Interviewer: The target is a GST N-terminal domain-containing protein from Gammaproteobacteria: MSENYTLYQYESCPFCYRVRLFLDEAGITLQLKDTMMDQGAFVELIRGGGSPTVPCLRIEDSSGDVRWLYESLDIIKFLKERKNQGNGFVD

The starting nanobody, numbered sequentially, is: QVQLVESGGALVQPGGSLRLSCAASGRTSIIKQYRWYRQAPGKEREWVAYINLVRDLTLYEDSVKGRFTISRDDARNTVYLQMNSLKPEDTAVYYCAAGEIIGQGEIAYWGQGTQVTVSS

In silico complex, binder last:
Amino acid sequence: MSENYTLYQYESCPFCYRVRLFLDEAGITLQLKDTMMDQGAFVELIRGGGSPTVPCLRIEDSSGDVRWLYESLDIIKFLKERKNQGNGFVD
Amino acid sequence: QVQLVESGGALVQPGGSLRLSCAASGRTSIIKQYRWYRQAPGKEREWVAYINLVRDLTLYEDSVKGRFTISRDDARNTVYLQMNSLKPEDTAVYYCAAGEIIGQGEIAYWGQGTQVTVSS
């Protein structure tokens, strides 16, 4: 079973950069949405997650259930755990 | 610490208008954005409108676009929600929220809510 991930972020955000560096080092590819350049992405973030802050990881499981995970270090920890389990990463 | 107080909720007929106020007090200079939410009985709270004070940006939930307008009065530290063409489905307790952004996190402040009832 797999999960789908989308990272809500923007280029100049230092905490978002921390997550992007981790993704690059770990060889993880996932969808990025830019909340400064894409107003639709920002609306998705507020509507779903409730807070306007970034980075935020949208996690959709195989049942279609959605979780919104904030804080760069918590996002990195979550993705490390999923990668170690061989779960949730689909190209 | 920031305190938010909503006011302006009332009973109105369908098609009517109301203006809600969200007055902020305390350390208001740390607040860069405000949001309106609403919660109808038995339903989850839903986002309604957003204003960013730095970028001068406003955004709305699709169901209220063209009917609701969020605005601000910086001199009074107050944000407004002008609600026009009100419908029975707009009936809810309306909450104002504001956030202090600390690093990548938010300390959110909430008002106590103001009741809006749209009924014939």
């Amino acid at each position: 079973m797999s999960e789908n991930y989308t990272l809500y972020q923007y280029e100049s955000c230092p905490f978002c950069y921390r997550v992007r560096l981790f993704l690059d080092e770990a060889g993880i590819t996932l969808q990025l949405k830019d909340t400064m350049m894409d107003q639709g992405a920002f609306v998705e973030l507020i509507r779903g997650g409730g807070s306007p802050t970034v980075p935020c990881l949208r996690i959709e499981d195989s049942s279609g259930d959605v979780r919104w995970l904030y804080e760069s270090l918590d996002i990195i920890k979550f993705l490390k755990e999923r990668k170690n389990q061989g779960n949730g990463f689909v190209d | 610490q920031v305190q938010l107080v909503e006011s302006g909720g009332a009973l109105v007929q369908p098609g009517g208008s109301l203006r809600l106020s969200c007055a902020a007090s305390g350390r208001t200079s740390i607040i860069k954005q405000y949001r309106w939410y609403r919660q109808a009985p038995g339903k989850e709270r839903e986002w309604v409108a957003y204003i960013n004070l730095v970028r001068d940006l406003t955004l709305y939930e699709d169901s209220v676009k063209g009917r609701f307008t969020i605005s601000r009065d910086d001199a009074r530290n107050t944000v407004y929600l002008q609600m026009n063409s009100l419908k029975p489905e707009d009936t809810a307790v309306y909450y104002c929220a504001a956030g202090e952004i600390i690093g990548q996190g938010e300390i959110a402040y909430w008002g106590q809510g103001t009741q809006v009832t749209v009924s014939s």

Designer: All structures and outcomes here are computed, not measured, with each effect judged by how one predicted interface scores against another.

Interviewer: What do the binder mutations L59N, Q104Y and G105R do?

Designer: This mutant scores below the starting design, which stays our template. Binder Leu59 originally rests against target Phe42 and Val43, while Gln104 in CDR3 hydrogen-bonds to target Thr53, Glu71 and Ser72. Asparagine may suit that greasy helix poorly, and tyrosine may crowd the polar site, but the mutant has no reliable pose to confirm this.

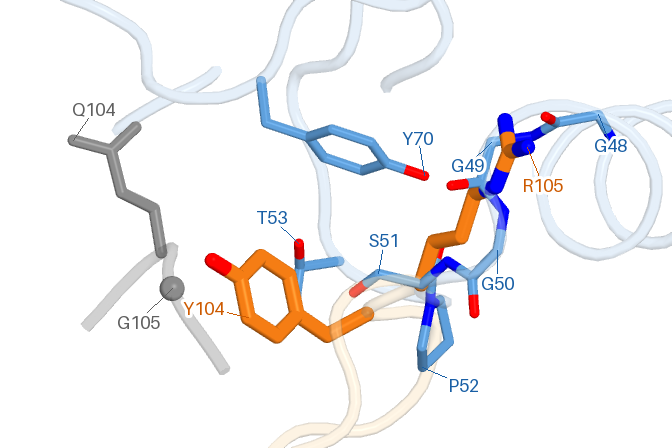
Q104Y and G105R overlaid on the template pose near target Ser51, Pro52 and Thr53, with old side chains gray, new ones orange and target residues blue. Only one of the repeated predictions is pictured each time, with dashes for its possible hydrogen bonds; the text follows the consensus of the predictions, so the two can differ.

Interviewer: What about R35Y, R55K and L59K?

Designer: They also score below the template. Both binder arginines only graze the target, and the new contacts are uncertain. Lysine at 59 would put a charge against the hydrophobic helix face, a plausible cost.

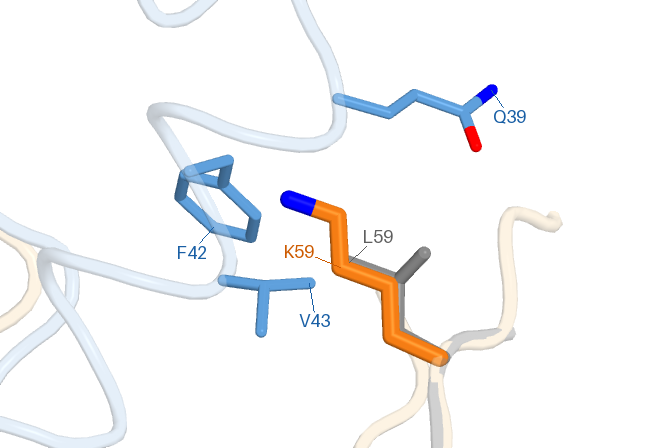
L59K overlaid on the template pose near target Gln39, Phe42 and Val43.

Interviewer: And R35M with I101F?

Designer: That pair lands below the template. Binder Ile101 lies against target Thr53, where a rigid ring may not fit, and methionine removes the charge at 35. Without a dependable pose, either could be responsible.

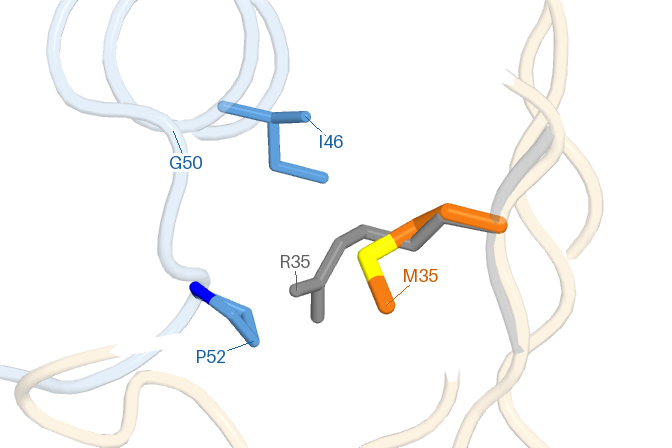
R35M overlaid on the template pose near target Ile46, Gly50 and Pro52.

Interviewer: How do R35E and G103D fare?

Designer: The mutant scores below the template. The original residues merely brush the target, Gly103 at target Phe15, so contacts explain little. Added negative charge near target Glu71 might be unwelcome, or CDR3 may need glycine's flexibility.

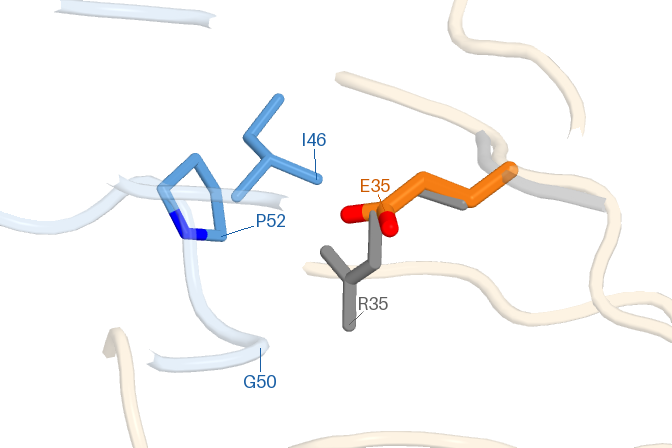
R35E overlaid on the template pose near target Ile46, Gly50 and Pro52.

Interviewer: What happens with Q33N and Q104S?

Designer: The score falls below the template's, with no trustworthy placement. Binder Gln33 hardly reaches target Pro52, whereas Gln104 holds a hydrogen-bond network. Serine is probably too short to reach target Glu71 and Ser72 the same way.

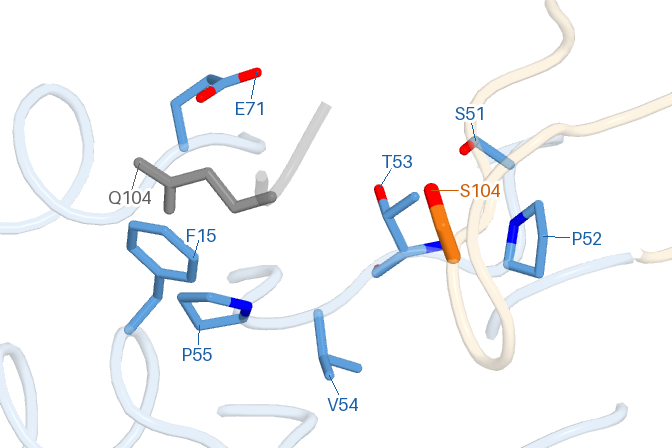
Q104S overlaid on the template pose near target Phe15, Thr53 and Glu71.

Interviewer: And Q33N, N52D and G105R together?

Designer: This mutant scores above the template and replaces it. Binder Arg105 now packs against target Glu71, which glycine only skimmed, and their opposite charges may help. Asn33 still grazes target Pro52, position 52 still lacks a steady contact, and binder Tyr37 loses its hydrogen bond to the target's Gly50 backbone. No single mutation can take the credit.

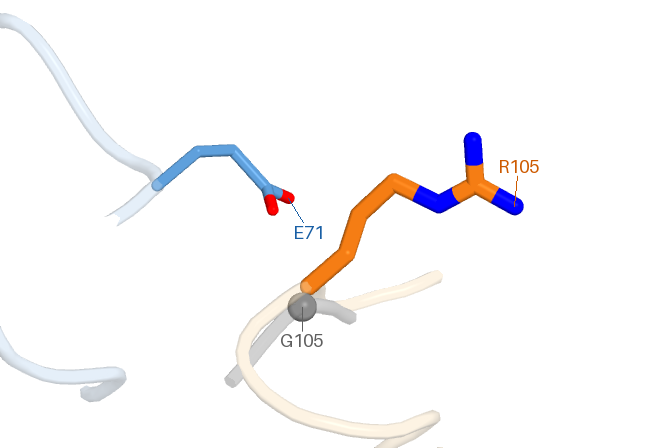
G105R beside target Glu71.

Interviewer: From there, what do R35L and Q104M give?

Designer: A score far below the new template, and no reliable pose. Methionine is roughly as long as glutamine but lacks the amide that bonds to target Glu71 and Ser72. Filling the space may not suffice, though losing binder Arg35 could also matter.

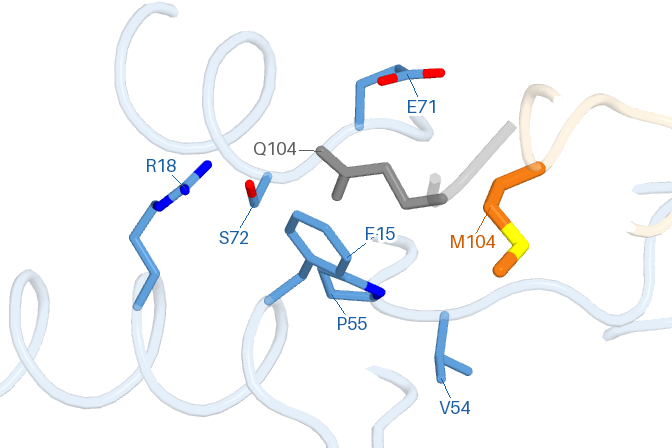
Q104M overlaid on the template pose near target Phe15, Glu71 and Ser72.

Interviewer: What about Q104F with E106V?

Designer: These score far below the template too. Binder Glu106 hydrogen-bonds to target Ser51 and leans on target Pro52. The new contacts are unknown, but neither replacement side chain can hydrogen-bond, so CDR3 probably loses both polar anchors.

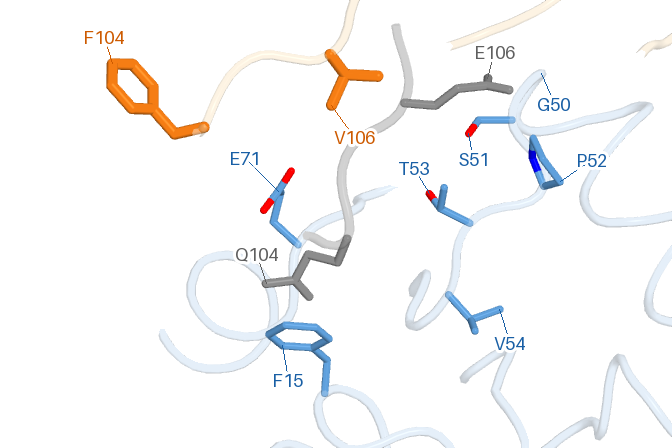
Q104F and E106V overlaid on the template pose near target Phe15, Ser51 and Glu71.

Interviewer: How about R35S, R55K and G103E?

Designer: That mutant comes in far below the template and cannot be placed with confidence. Binder Arg55 packs against target Met36 in this template, and lysine keeps its charge without its flat guanidinium group. Glutamate at 103 might also strain the loop or repel target Glu71.

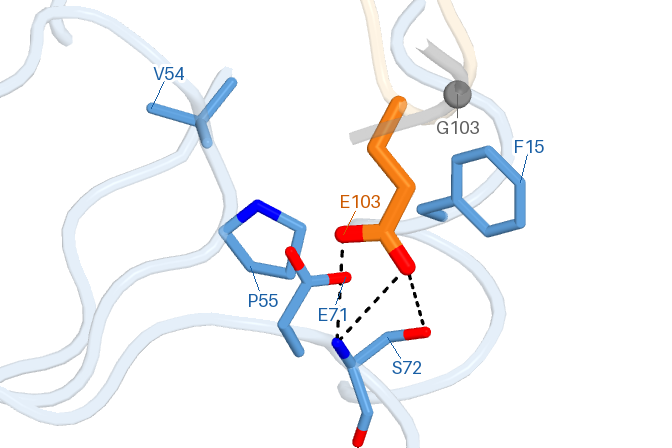
G103E near target Phe15, Glu71 and Ser72.

Interviewer: And R35V, G103M and R105H?

Designer: Together they score far below the template. Histidine may not reproduce binder Arg105's reach to target Glu71. The other two positions make only glancing contacts, and with no settled pose the cause stays open.

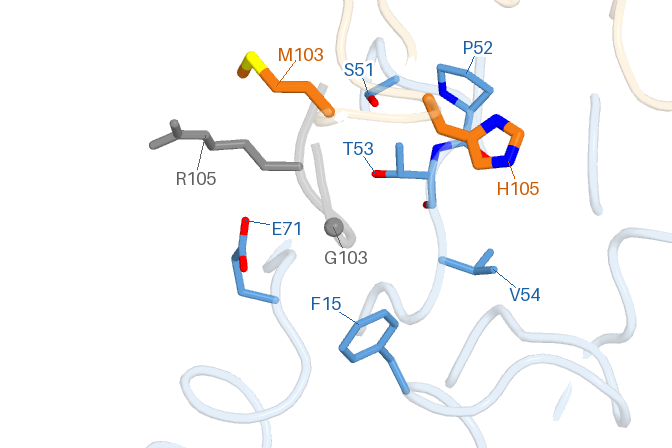
R105H and G103M overlaid on the template pose near target Phe15, Thr53 and Glu71.

Interviewer: Suppose R105H comes with R55M instead?

Designer: The result is again far below the template. The binder gives up arginines that lie against target Met36 and Glu71. Lost packing or lost positive charge could explain it, but the new geometry is uncertain.

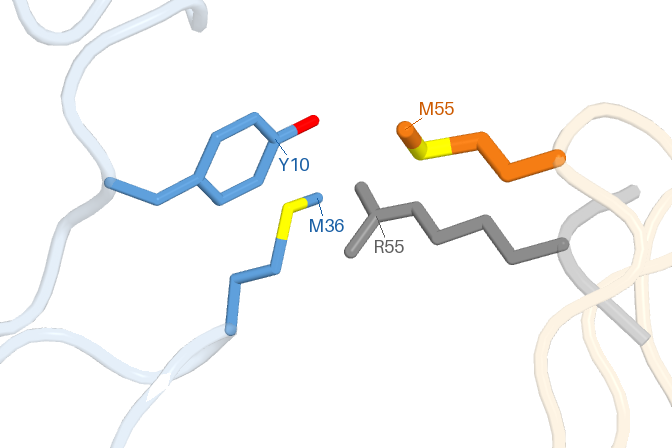
R55M near target Tyr10 and Met36.

Interviewer: What do Y50F and E106V do?

Designer: They drop the score far below the template's, leaving no credible pose. Binder Tyr50 sits against target Phe42 and Pro52, and phenylalanine keeps the ring while losing the hydroxyl. Valine cannot make Glu106's bond to target Ser51, which seems the likelier cost, though neither mutation is isolated.

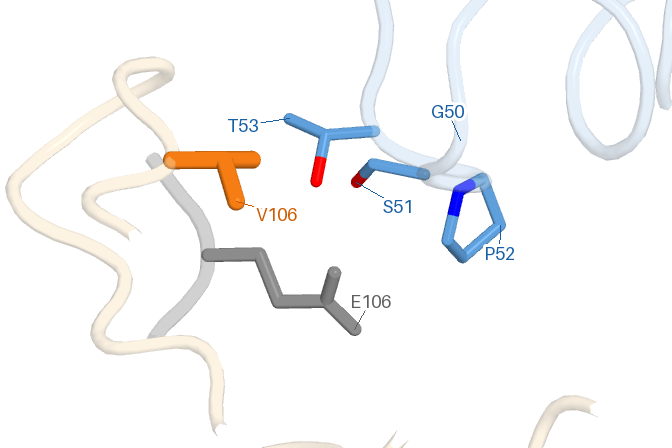
E106V near target Ser51, Pro52 and Thr53.

Interviewer: And N33S with A108L?

Designer: This pair scores above the template and is carried forward. Position 33 loses its faint touch on target Pro52, and 108 has no steady contact before or after, so direct contacts don't explain the gain. Elsewhere, binder Asp52 takes over from binder Tyr50 against target Phe42.

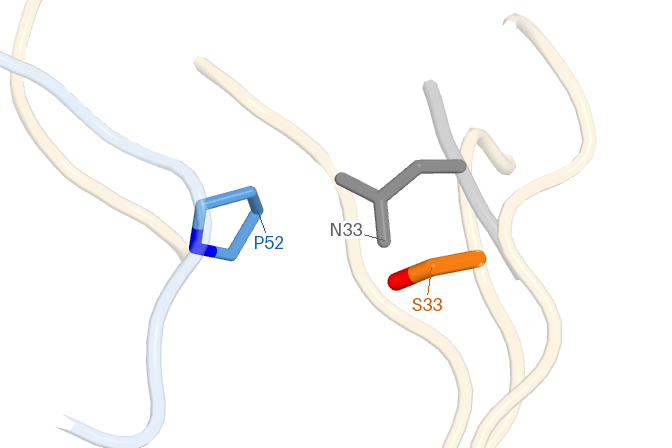
N33S near target Pro52.

Interviewer: How do I101Y and Q104S compare with that?

Designer: They score far below it, with no dependable placement. Tyrosine adds bulk where binder Ile101 meets target Thr53, while serine shortens the side chain bonded to target Glu71 and Ser72. Either could unseat CDR3.

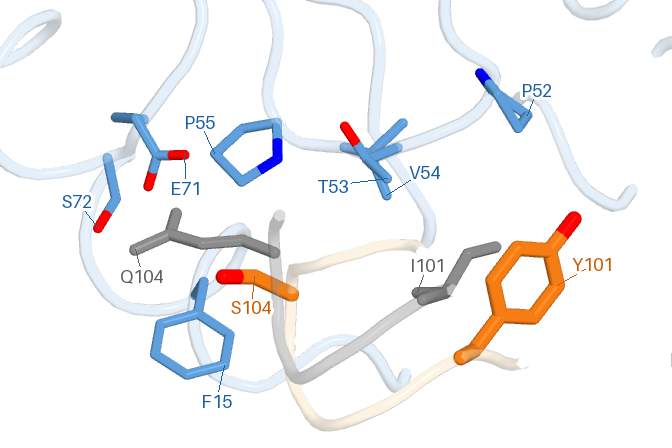
Q104S and I101Y near target Phe15, Thr53, Glu71 and Ser72.

Interviewer: What about R35Y, Y50F and R55L?

Designer: This mutant sits far below the template. In the template, binder Arg35 and Arg55 now hydrogen-bond to the target backbone at Gly50 and Thr35 respectively, and Tyr50 rests on target Ile46. The new pose is unresolved, but leucine has no side-chain donor, and tyrosine may not reach as arginine does.

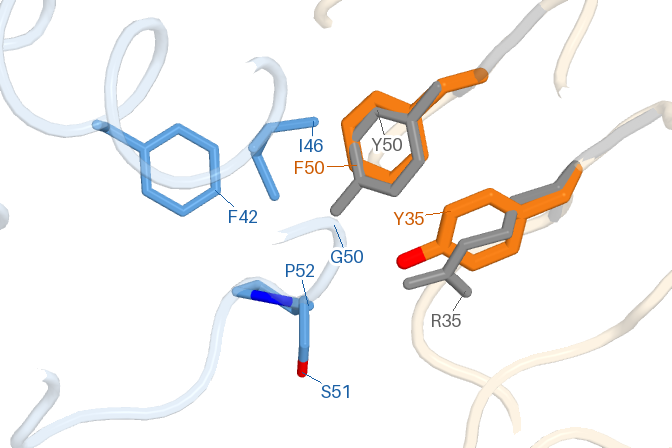
Y50F and R35Y overlaid on the template pose near target Phe42, Ile46 and Gly50.

Interviewer: And R55F with Q104S?

Designer: Their score is far below the template's, and the placement is unreliable. Phenylalanine might keep binder Arg55's packing against target Phe42, but not its bond to target Thr35. Serine probably weakens the CDR3 network as well.

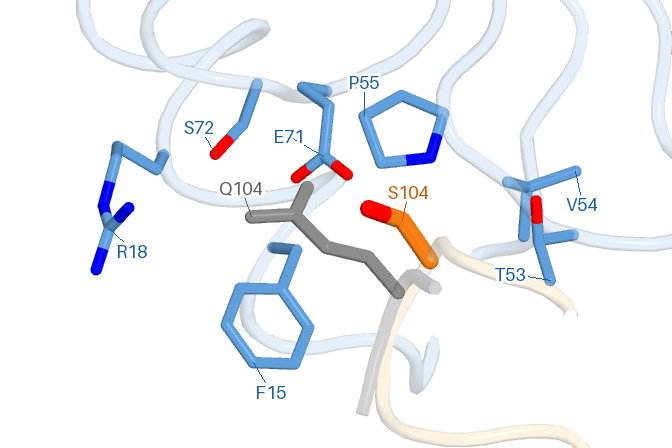
Q104S overlaid on the template pose near target Phe15, Glu71 and Ser72.

Interviewer: What happens with S33N and R105A?

Designer: The mutant scores above the template and takes its place. Binder Asn33 regains a light touch on target Pro52, while Ala105 only skims target Thr53 and Glu71, giving up arginine's packing on the latter. That packing appears dispensable, but these contacts don't account for the improvement.

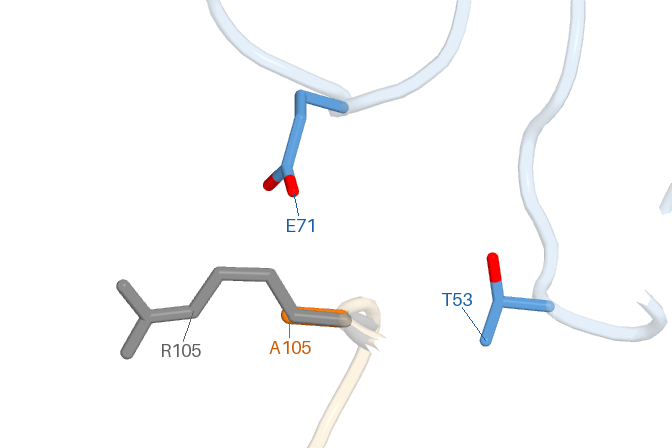
R105A near target Thr53 and Glu71.

Interviewer: Which design ranks highest overall?

Designer: That one, which scores far above the start and has a confidently predicted interface. It carries Q33N, N52D, G105A and A108L: QVQLVESGGALVQPGGSLRLSCAASGRTSIIKNYRWYRQAPGKEREWVAYIDLVRDLTLYEDSVKGRFTISRDDARNTVYLQMNSLKPEDTAVYYCAAGEIIGQAEILYWGQGTQVTVSS

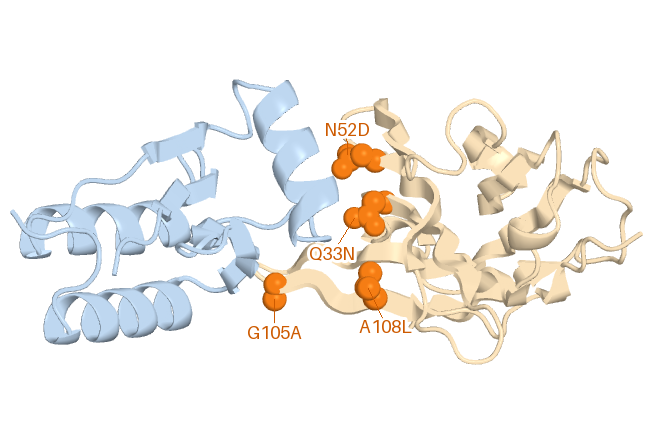
The final complex, with the target pale blue, the binder pale orange and side chains that differ from the start as orange spheres.

Interviewer: So what does this target want from a binder?

Designer: The predictions favor a polar grip from CDR3. Glutamine at 104 packs against target Phe15, bonds to target Glu71 and Ser72, and uses its backbone to bond to target Thr53. Glutamate at 106 bonds to target Ser51, and isoleucine at 101 rests on target Thr53.

They also favor hydrophobic cover for the target helix bearing Phe42, Val43 and Ile46, supplied by binder Tyr50, Leu57 and Leu59, with Asp52 alongside. Arginines at 35 and 55 reach the target backbone, while binder Asp62 and the backbone of Tyr60 hold target Arg47.

The predictions argue against replacing Gln104, Glu106, Tyr50 or either of those arginines, and against a polar residue at 59, a ring at 101, a side chain at 103 or histidine at 105, where alanine is enough. Every mutant combines mutations, so each of these cautions is an inference.